Biochemist: The target is a DUF551 domain-containing protein from Sphingobacterium psychroaquaticum, and its site is made mostly of loops.

The target sequence is: MTEKELLRCAYGSDFDLVHNFIDEHNGWCKDKPYNKIDCPRPNRSDIDEEWIREDDGERMVDVYRWRPQALRGFEDNNGWNCIHDHPVPDDVPNDRLLLYFDNGSKKKFSETLGMFEYVTHWRIIEDFPPPLYRDHFTEMMFKEL

The starting minibinder, 63 residues long, is: SLSAAERIVIGFDILQSLIIAIDKASEDADDDDKKENEKIRDEIKNIIKVLLTMFVELKKQQQ

Predicted starting complex, target first:
Amino acid sequence: MTEKELLRCAYGSDFDLVHNFIDEHNGWCKDKPYNKIDCPRPNRSDIDEEWIREDDGERMVDVYRWRPQALRGFEDNNGWNCIHDHPVPDDVPNDRLLLYFDNGSKKKFSETLGMFEYVTHWRIIEDFPPPLYRDHFTEMMFKEL
Amino acid sequence: SLSAAERIVIGFDILQSLIIAIDKASEDADDDDKKENEKIRDEIKNIIKVLLTMFVELKKQQQ
Repeated sequence: MTEKELLRCAYGSDFDLVHNFIDEHNGWCKDKPYNKIDCPRPNRSDIDEEWIREDDGERMVDVYRWRPQALRGFEDNNGWNCIHDHPVPDDVPNDRLLLYFDNGSKKKFSETLGMFEYVTHWRIIEDFPPPLYRDHFTEMMFKEL
Repeated sequence: SLSAAERIVIGFDILQSLIIAIDKASEDADDDDKKENEKIRDEIKNIIKVLLTMFVELKKQQQ
């Protein structure tokens, strides 16, 4: 399913009413404060909604936006990079590179031996600093001589 | 008679077989040979990354 198809599918019957108010980069249906036009309000419960601050050309105002909950993570495709748009990086350790396959599976590049022609997306697994400390019970459990 | 993309898929299979052979050789190797085999294994993985990039580019050209 492409980005455009996902937007149409997620908004469903509302799409024709709201399509001019959708920001294609994040999937939010938003008021147009500069033009003083309000977006159509949702008539469904499976949405996210919020008020944000925007410049209307004269001052900062509160602006309403909403989107179907199915579009959570739309901005960055839930952290996945499409392999046709973004080559697999060559400067990332293999155990920090996660591959997504056409069959819906995912696997670290370090552990992947085959099926490379079926890779559709990749992402970098963030490298968090190690813990600074552990609890007393854990310290006793792994304290060996 | 094989397309460039099909040749790269064969390349994936060859490199997979090579990694399996290296891993099998490392089971009985001493520490110095295991360390060297890990370096070779990493180099093979880097080659796979290059082939994957080339495969994607060839598929774009084929549309």

How do they meet?

Structural biologist: Every structure and change in binding here comes from a computer model judging predicted interfaces, not from measurement. On binder helix 1, V9, F12 and Q16 rest against target E117, F116 and L113, respectively. Helix 2 runs past target S110, F109 and N94 toward I83 and H84. In what follows, mutations are always in the binder, and residues numbered above 63 belong to the target.

Biochemist: What does the first trial, K49R on helix 2, do?

Structural biologist: It ranks about the same, so lysine stays. Both long, positive side chains lie against target F109 and hydrogen-bond to N94 and the V92 backbone. Arginine also reaches V88 and the P89 backbone, without evident benefit.

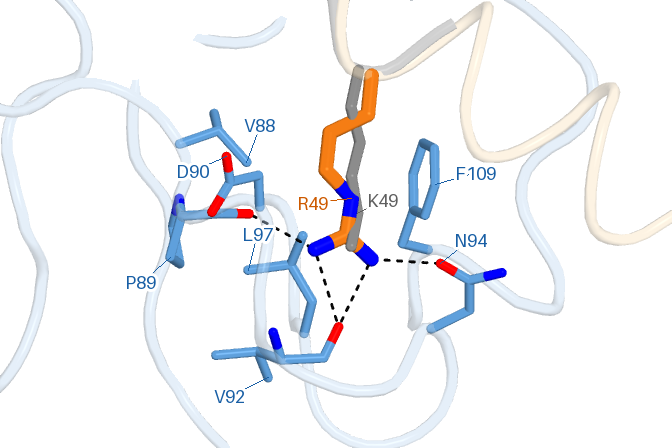
K49R near target V92, N94 and F109, with the old side chain gray, the new one orange and target residues blue. These views use one predicted model apiece and draw its polar contacts as dashes; the text counts only contacts that most of the models share.

Biochemist: And R41S with K49W, both on helix 2?

Structural biologist: The pair ranks far worse and is dropped. R41 only grazes the target, whereas K49 holds hydrogen bonds that a bulky tryptophan might disrupt. The mutant cannot be placed reliably, so that remains an inference.

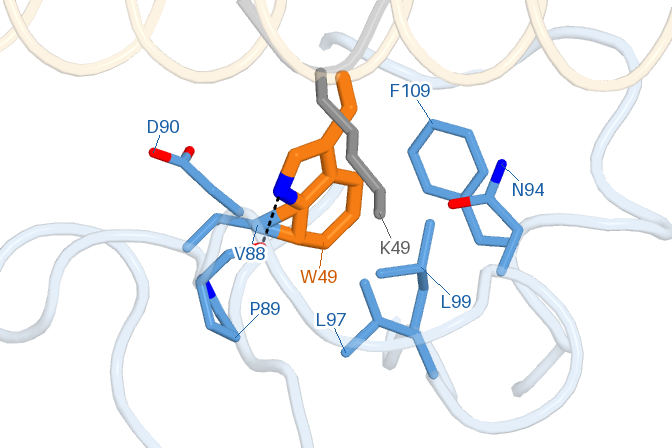
K49W beside target V88, N94 and F109.

Biochemist: What about T53N, farther along that helix?

Structural biologist: It comes out ahead in the prediction and becomes the best design so far. Threonine just brushes target P87 and V88; asparagine settles against both and hydrogen-bonds to the V88 backbone, probably because its amide reaches farther. Elsewhere, binder R41 gains a bond to the S110 backbone, and D42 and N46 to N94.

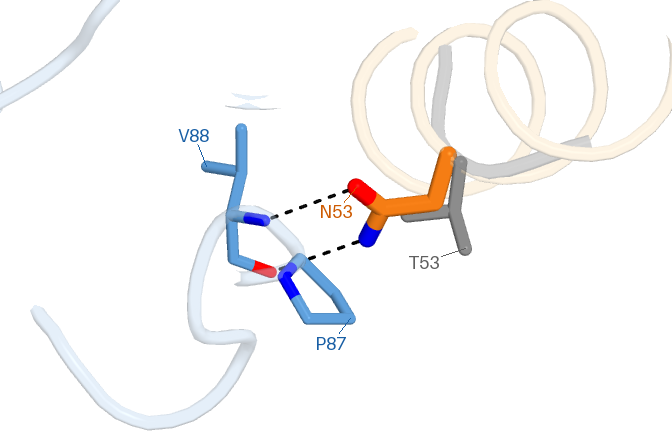
T53N with target P87 and V88.

Biochemist: How does F12L on helix 1 fare?

Structural biologist: It is expected to be a weaker binder, so F12 remains. Leucine still touches target F116, but may fit that ring less well than another phenylalanine does.

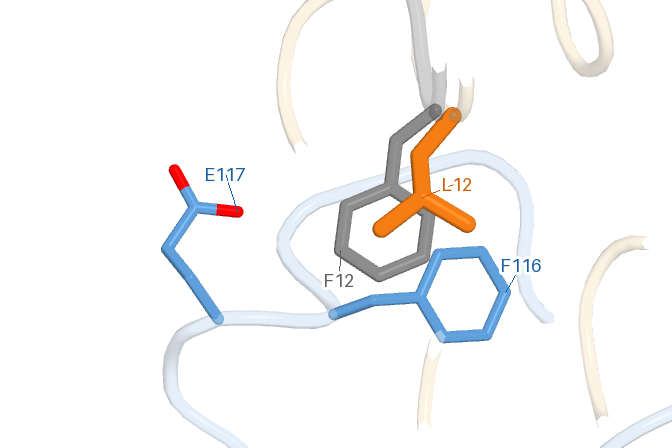
F12L near target F116 and E117.

Biochemist: Suppose helix 2 takes R41Y, N53V and F55Y together?

Structural biologist: That ranks far worse, and none is kept. Y41 loses the bond to the target's S110 backbone, and V53, with no polar side chain, only skims V88. Y55 meets E117 as phenylalanine does. The lost hydrogen bonds plausibly matter, but the effects cannot be separated.

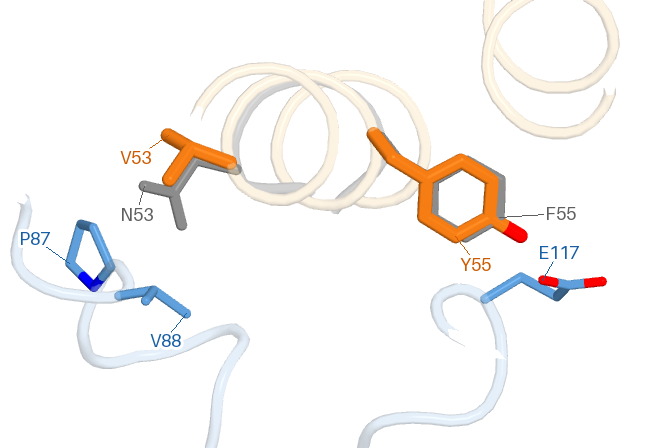
N53V and F55Y with target P87, V88 and E117.

Biochemist: And N53S alone?

Structural biologist: It comes out behind in the prediction, so N53 stays. Serine loses the contact with target P87 and the bond to the V88 backbone. Like threonine, it is polar but apparently too short.

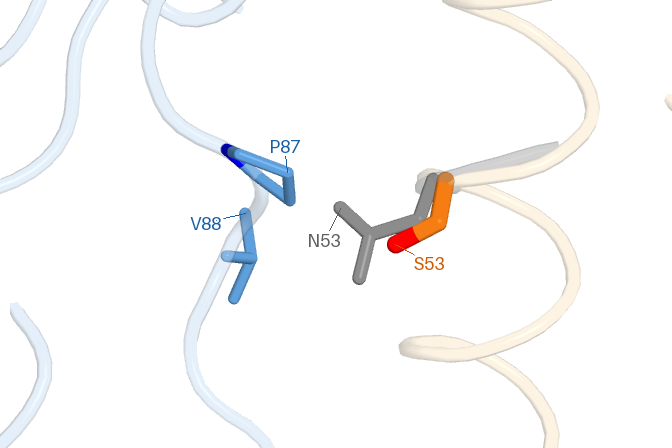
N53S beside target P87 and V88.

Biochemist: What happens with D42Y and K49S on helix 2?

Structural biologist: They rank worse and are set aside. Y42 leans on target N94 instead of hydrogen-bonding to it. S49 keeps F109 but loses V88 and the bonds to P89, V92 and N94 that lysine makes in the best design so far. Either mutation could loosen the hold on this loop.

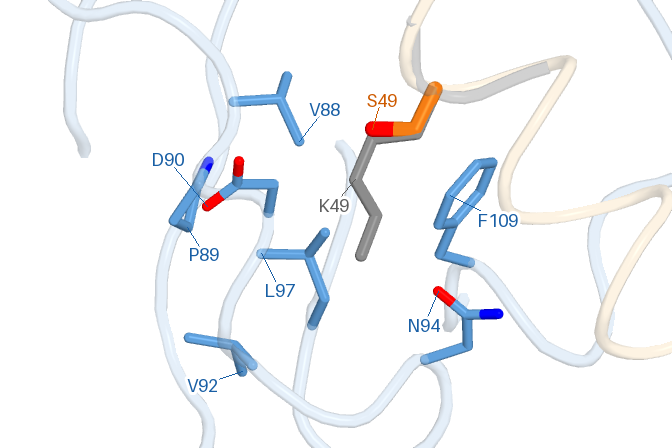
K49S near target P89, V92, N94 and F109.

Biochemist: What does K24E on helix 1 do?

Structural biologist: The ranking hardly moves, and K24 stays. Neither residue contacts the target consistently, which may be why the charge reversal is tolerated.

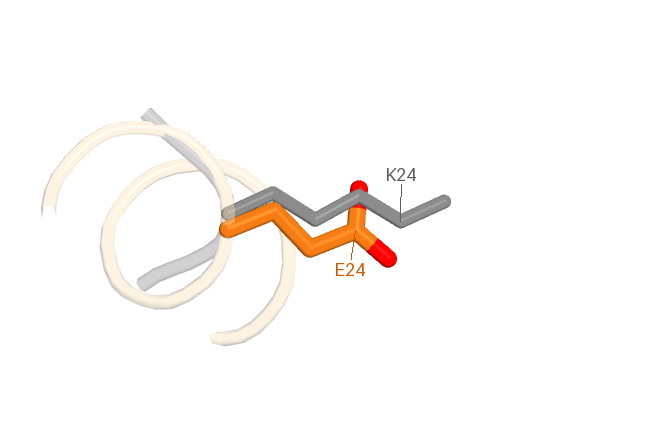
K24E, with no target residue close enough to draw.

Biochemist: How about Q16E on helix 1, with K49R and Q62E on helix 2?

Structural biologist: This is expected to be a stronger binder, and all three carry forward. E16 retains target L113 and adds contact with F116 and a hydrogen bond to the G114 backbone; carboxylates are good acceptors for backbone NH groups. R49 repeats lysine's contacts, and position 62 stays off the interface. Only E16 shows new contacts, though no trial isolates it.

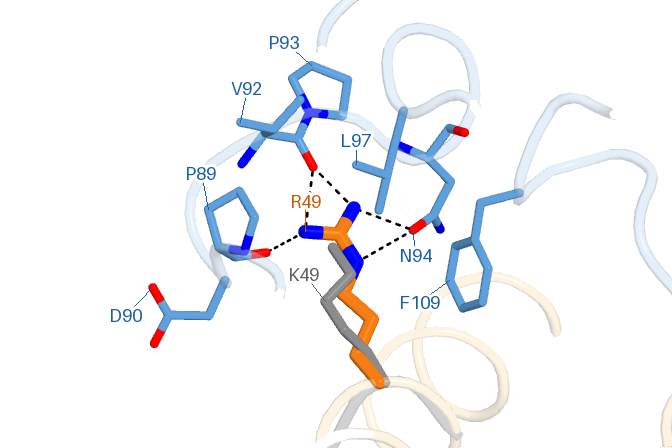
K49R among target P89, V92, N94 and F109.

Biochemist: Then K45F with R49K, a helical turn apart?

Structural biologist: The pair ranks better, giving a new best design so far. Position 45 gives up hydrogen bonds to the target's F109 and T112 backbones and lays a ring against N94, F109 and S110. K49 keeps arginine's contacts, and the binder's D42 backbone gains a bond to N94. Aromatic packing may suit this patch, but K45F is never tried alone.

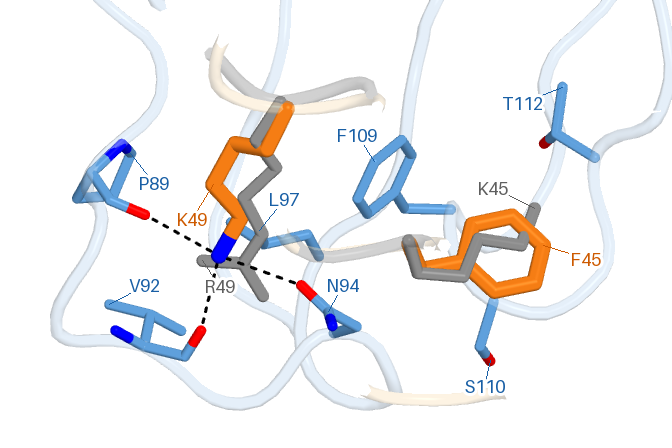
R49K and K45F with target N94, F109 and S110.

Biochemist: What comes of F12Y?

Structural biologist: It ranks worse, so phenylalanine stays. Tyrosine keeps target F116 and adds a hydrogen bond to the G114 backbone. Binder E16 loses its F116 contact while I8, L51 and L52 pick it up. These contacts don't readily explain the decline.

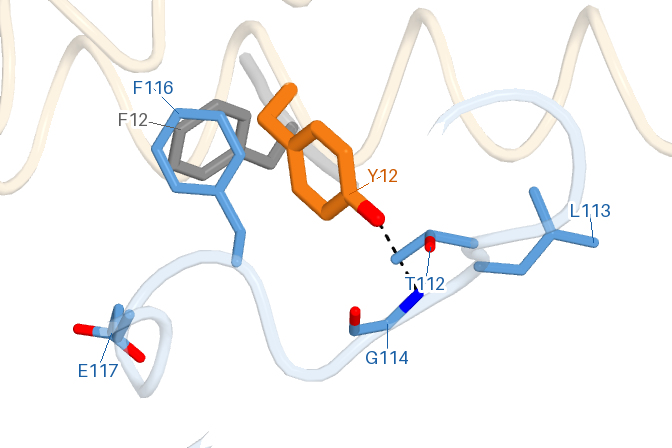
F12Y near target G114 and F116.

Biochemist: And I19V on helix 1 with I48M on helix 2?

Structural biologist: They come out about level in the prediction and are not adopted. V19 touches target L113 as isoleucine does. M48 keeps F116 but loses F109, perhaps offset by binder L52 reaching F116.

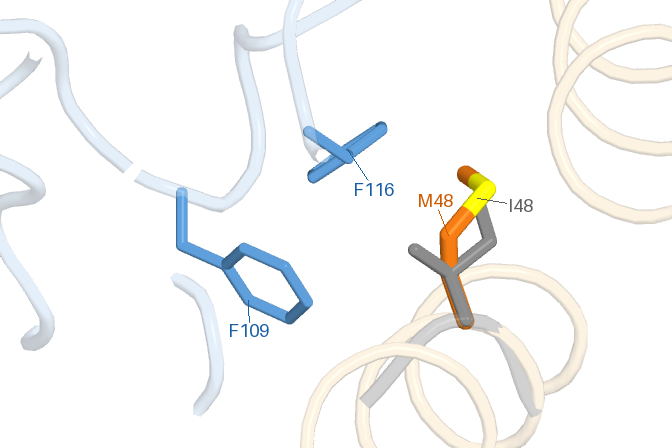
I48M with target F109 and F116.

Biochemist: What about I48V, L52N and K60T, all on helix 2?

Structural biologist: The design falls far behind in the prediction and is discarded. Beforehand, I48 meets target F109 and F116, L52 meets I83, and K60 bonds to the H84 backbone. No trustworthy arrangement emerges afterward, so lost hydrophobic packing is only a possible cause.

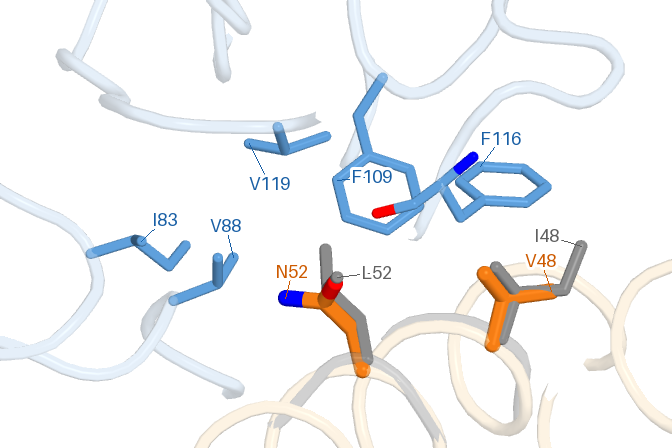
L52N and I48V near target I83, F109 and F116.

Biochemist: And R41L, N46H and L52K on the same helix?

Structural biologist: They rank far worse and are dropped too. They replace hydrogen-bond partners of target S110 and N94, and put a charge where leucine meets hydrophobic I83. Any of these could hurt; the mutant's placement is too uncertain to give new contacts.

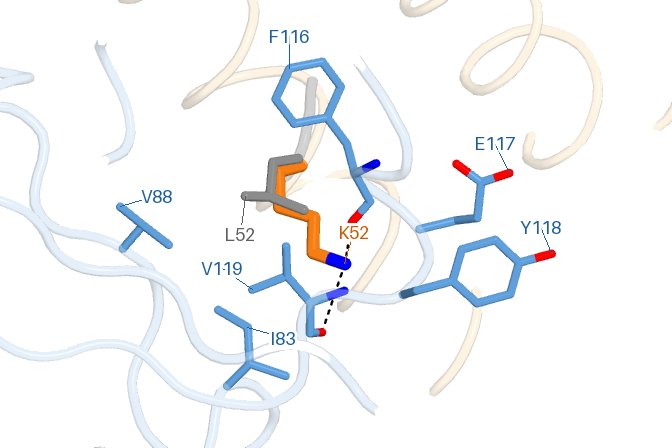
L52K beside target I83, V88 and F116.

Biochemist: How do V9N and I19M on helix 1 fare with N46R?

Structural biologist: A much weaker binder is expected, so none carries forward. Positions 9 and 19 still touch target E117 and L113, but both R46 and binder D42 lose their bonds to N94. That loss may contribute, though no single mutation can be blamed.

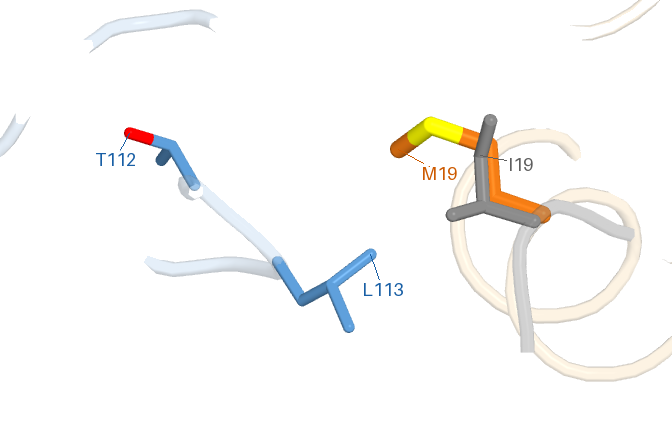
I19M with target T112 and L113.

Biochemist: What does K60N do, near the end of helix 2?

Structural biologist: It ranks about the same, and K60 stays. Asparagine preserves the packing and backbone bond with target H84 and adds a bond to its side chain, with no apparent gain.

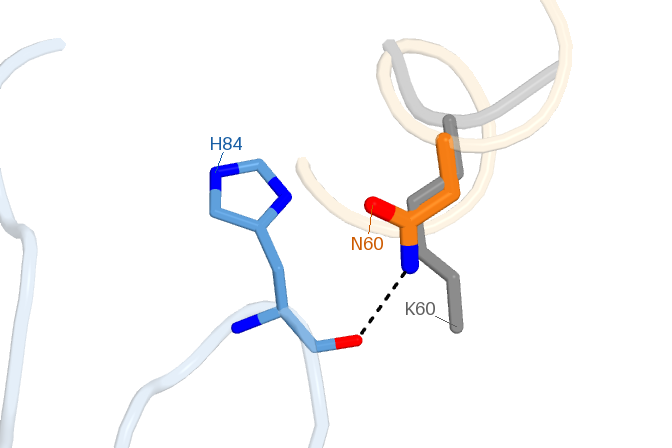
K60N beside target H84.

Biochemist: And F12V, K49R and N53S combined?

Structural biologist: They come out far behind in the prediction and are rejected. V12 still touches target F116 and R49 matches lysine's contacts, but S53 loses the V88 backbone bond. N53S ranks worse by itself, and removing the ring at 12 may add to the cost.

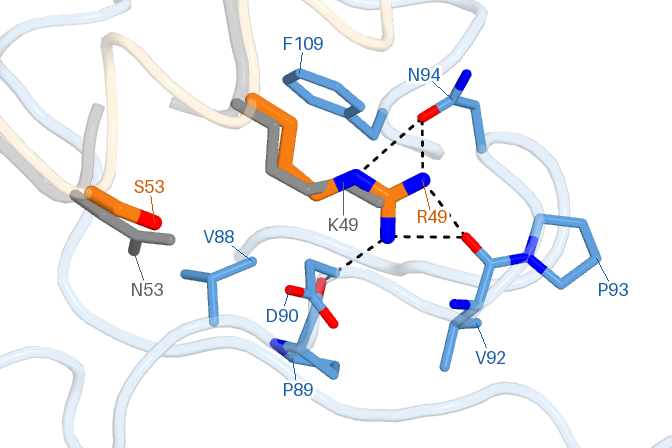
K49R and N53S near target V88, V92 and N94.

Biochemist: What about D28S on helix 1, with I44V and V50M on helix 2?

Structural biologist: The ranking is essentially unchanged, so they are left out. None of these positions engages the target steadily, before or after.

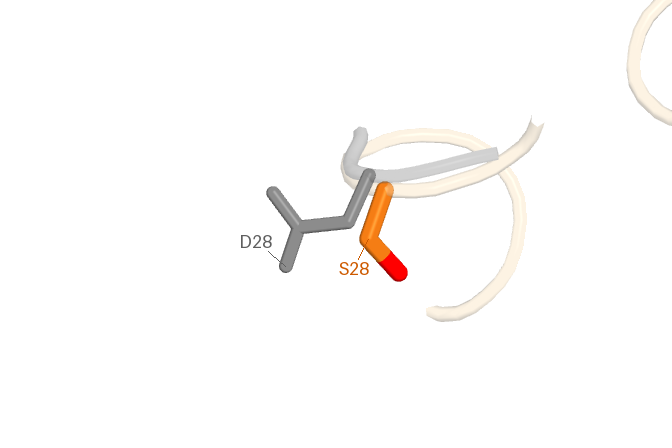
D28S, with no target residue near enough to show.

Biochemist: And D13G and K24A on helix 1, with D42E?

Structural biologist: Predicted binding is about equal, and the best design so far stands. Positions 13 and 24 make no lasting target contact either way. E42 still hydrogen-bonds to target N94, presumably through the retained carboxylate, though its backbone bond and binder F45's contact with N94 disappear.

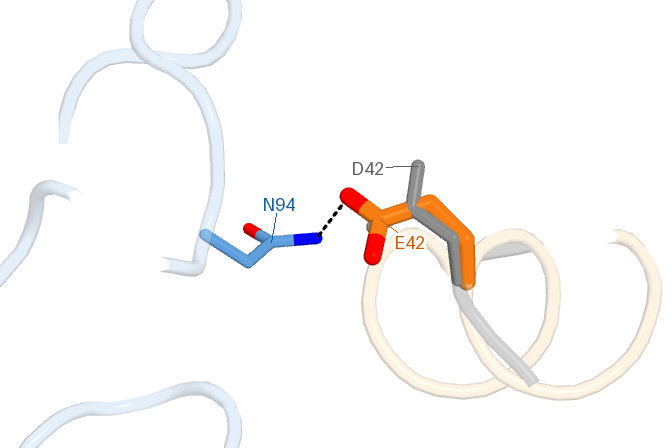
D42E beside target N94.

Biochemist: Which design is best overall?

Structural biologist: The one carrying Q16E, K45F, T53N and Q62E, with lysine restored at 49. It ranks far better than the start, and its interface is predicted with confidence.

Its sequence is: SLSAAERIVIGFDILESLIIAIDKASEDADDDDKKENEKIRDEIFNIIKVLLNMFVELKKQEQ

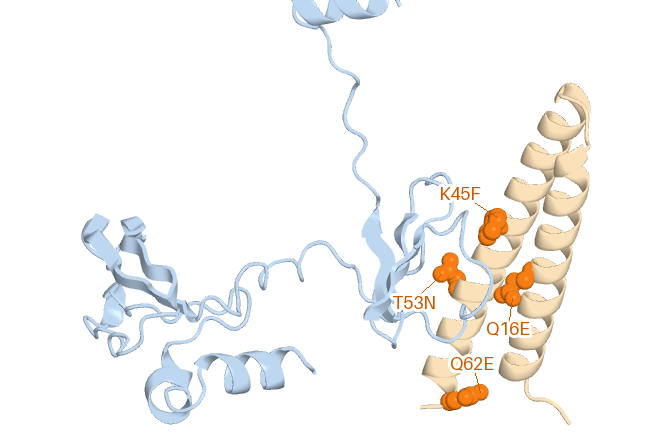
The final complex, with the target pale blue, the binder pale orange and side chains that differ from the start as orange spheres.

Biochemist: So what does this target want from a binder?

Structural biologist: The predictions favor polar side chains long enough to reach its loop backbones, alongside hydrophobic packing. The clearest preferences are asparagine at 53 for target V88 and phenylalanine at 12 against F116; lysine and arginine serve about equally at 49. Combined mutations suggest glutamate at 16, phenylalanine at 45, hydrophobic residues at 48 and 52, arginine at 41 for S110, and a carboxylate at 42 with asparagine at 46 for N94.

They disfavor serine or threonine at 53 and leucine or tyrosine at 12, and, less certainly, serine or tryptophan at 49 and polar or charged residues at 52. An added hydrogen bond does not by itself ensure a better ranking.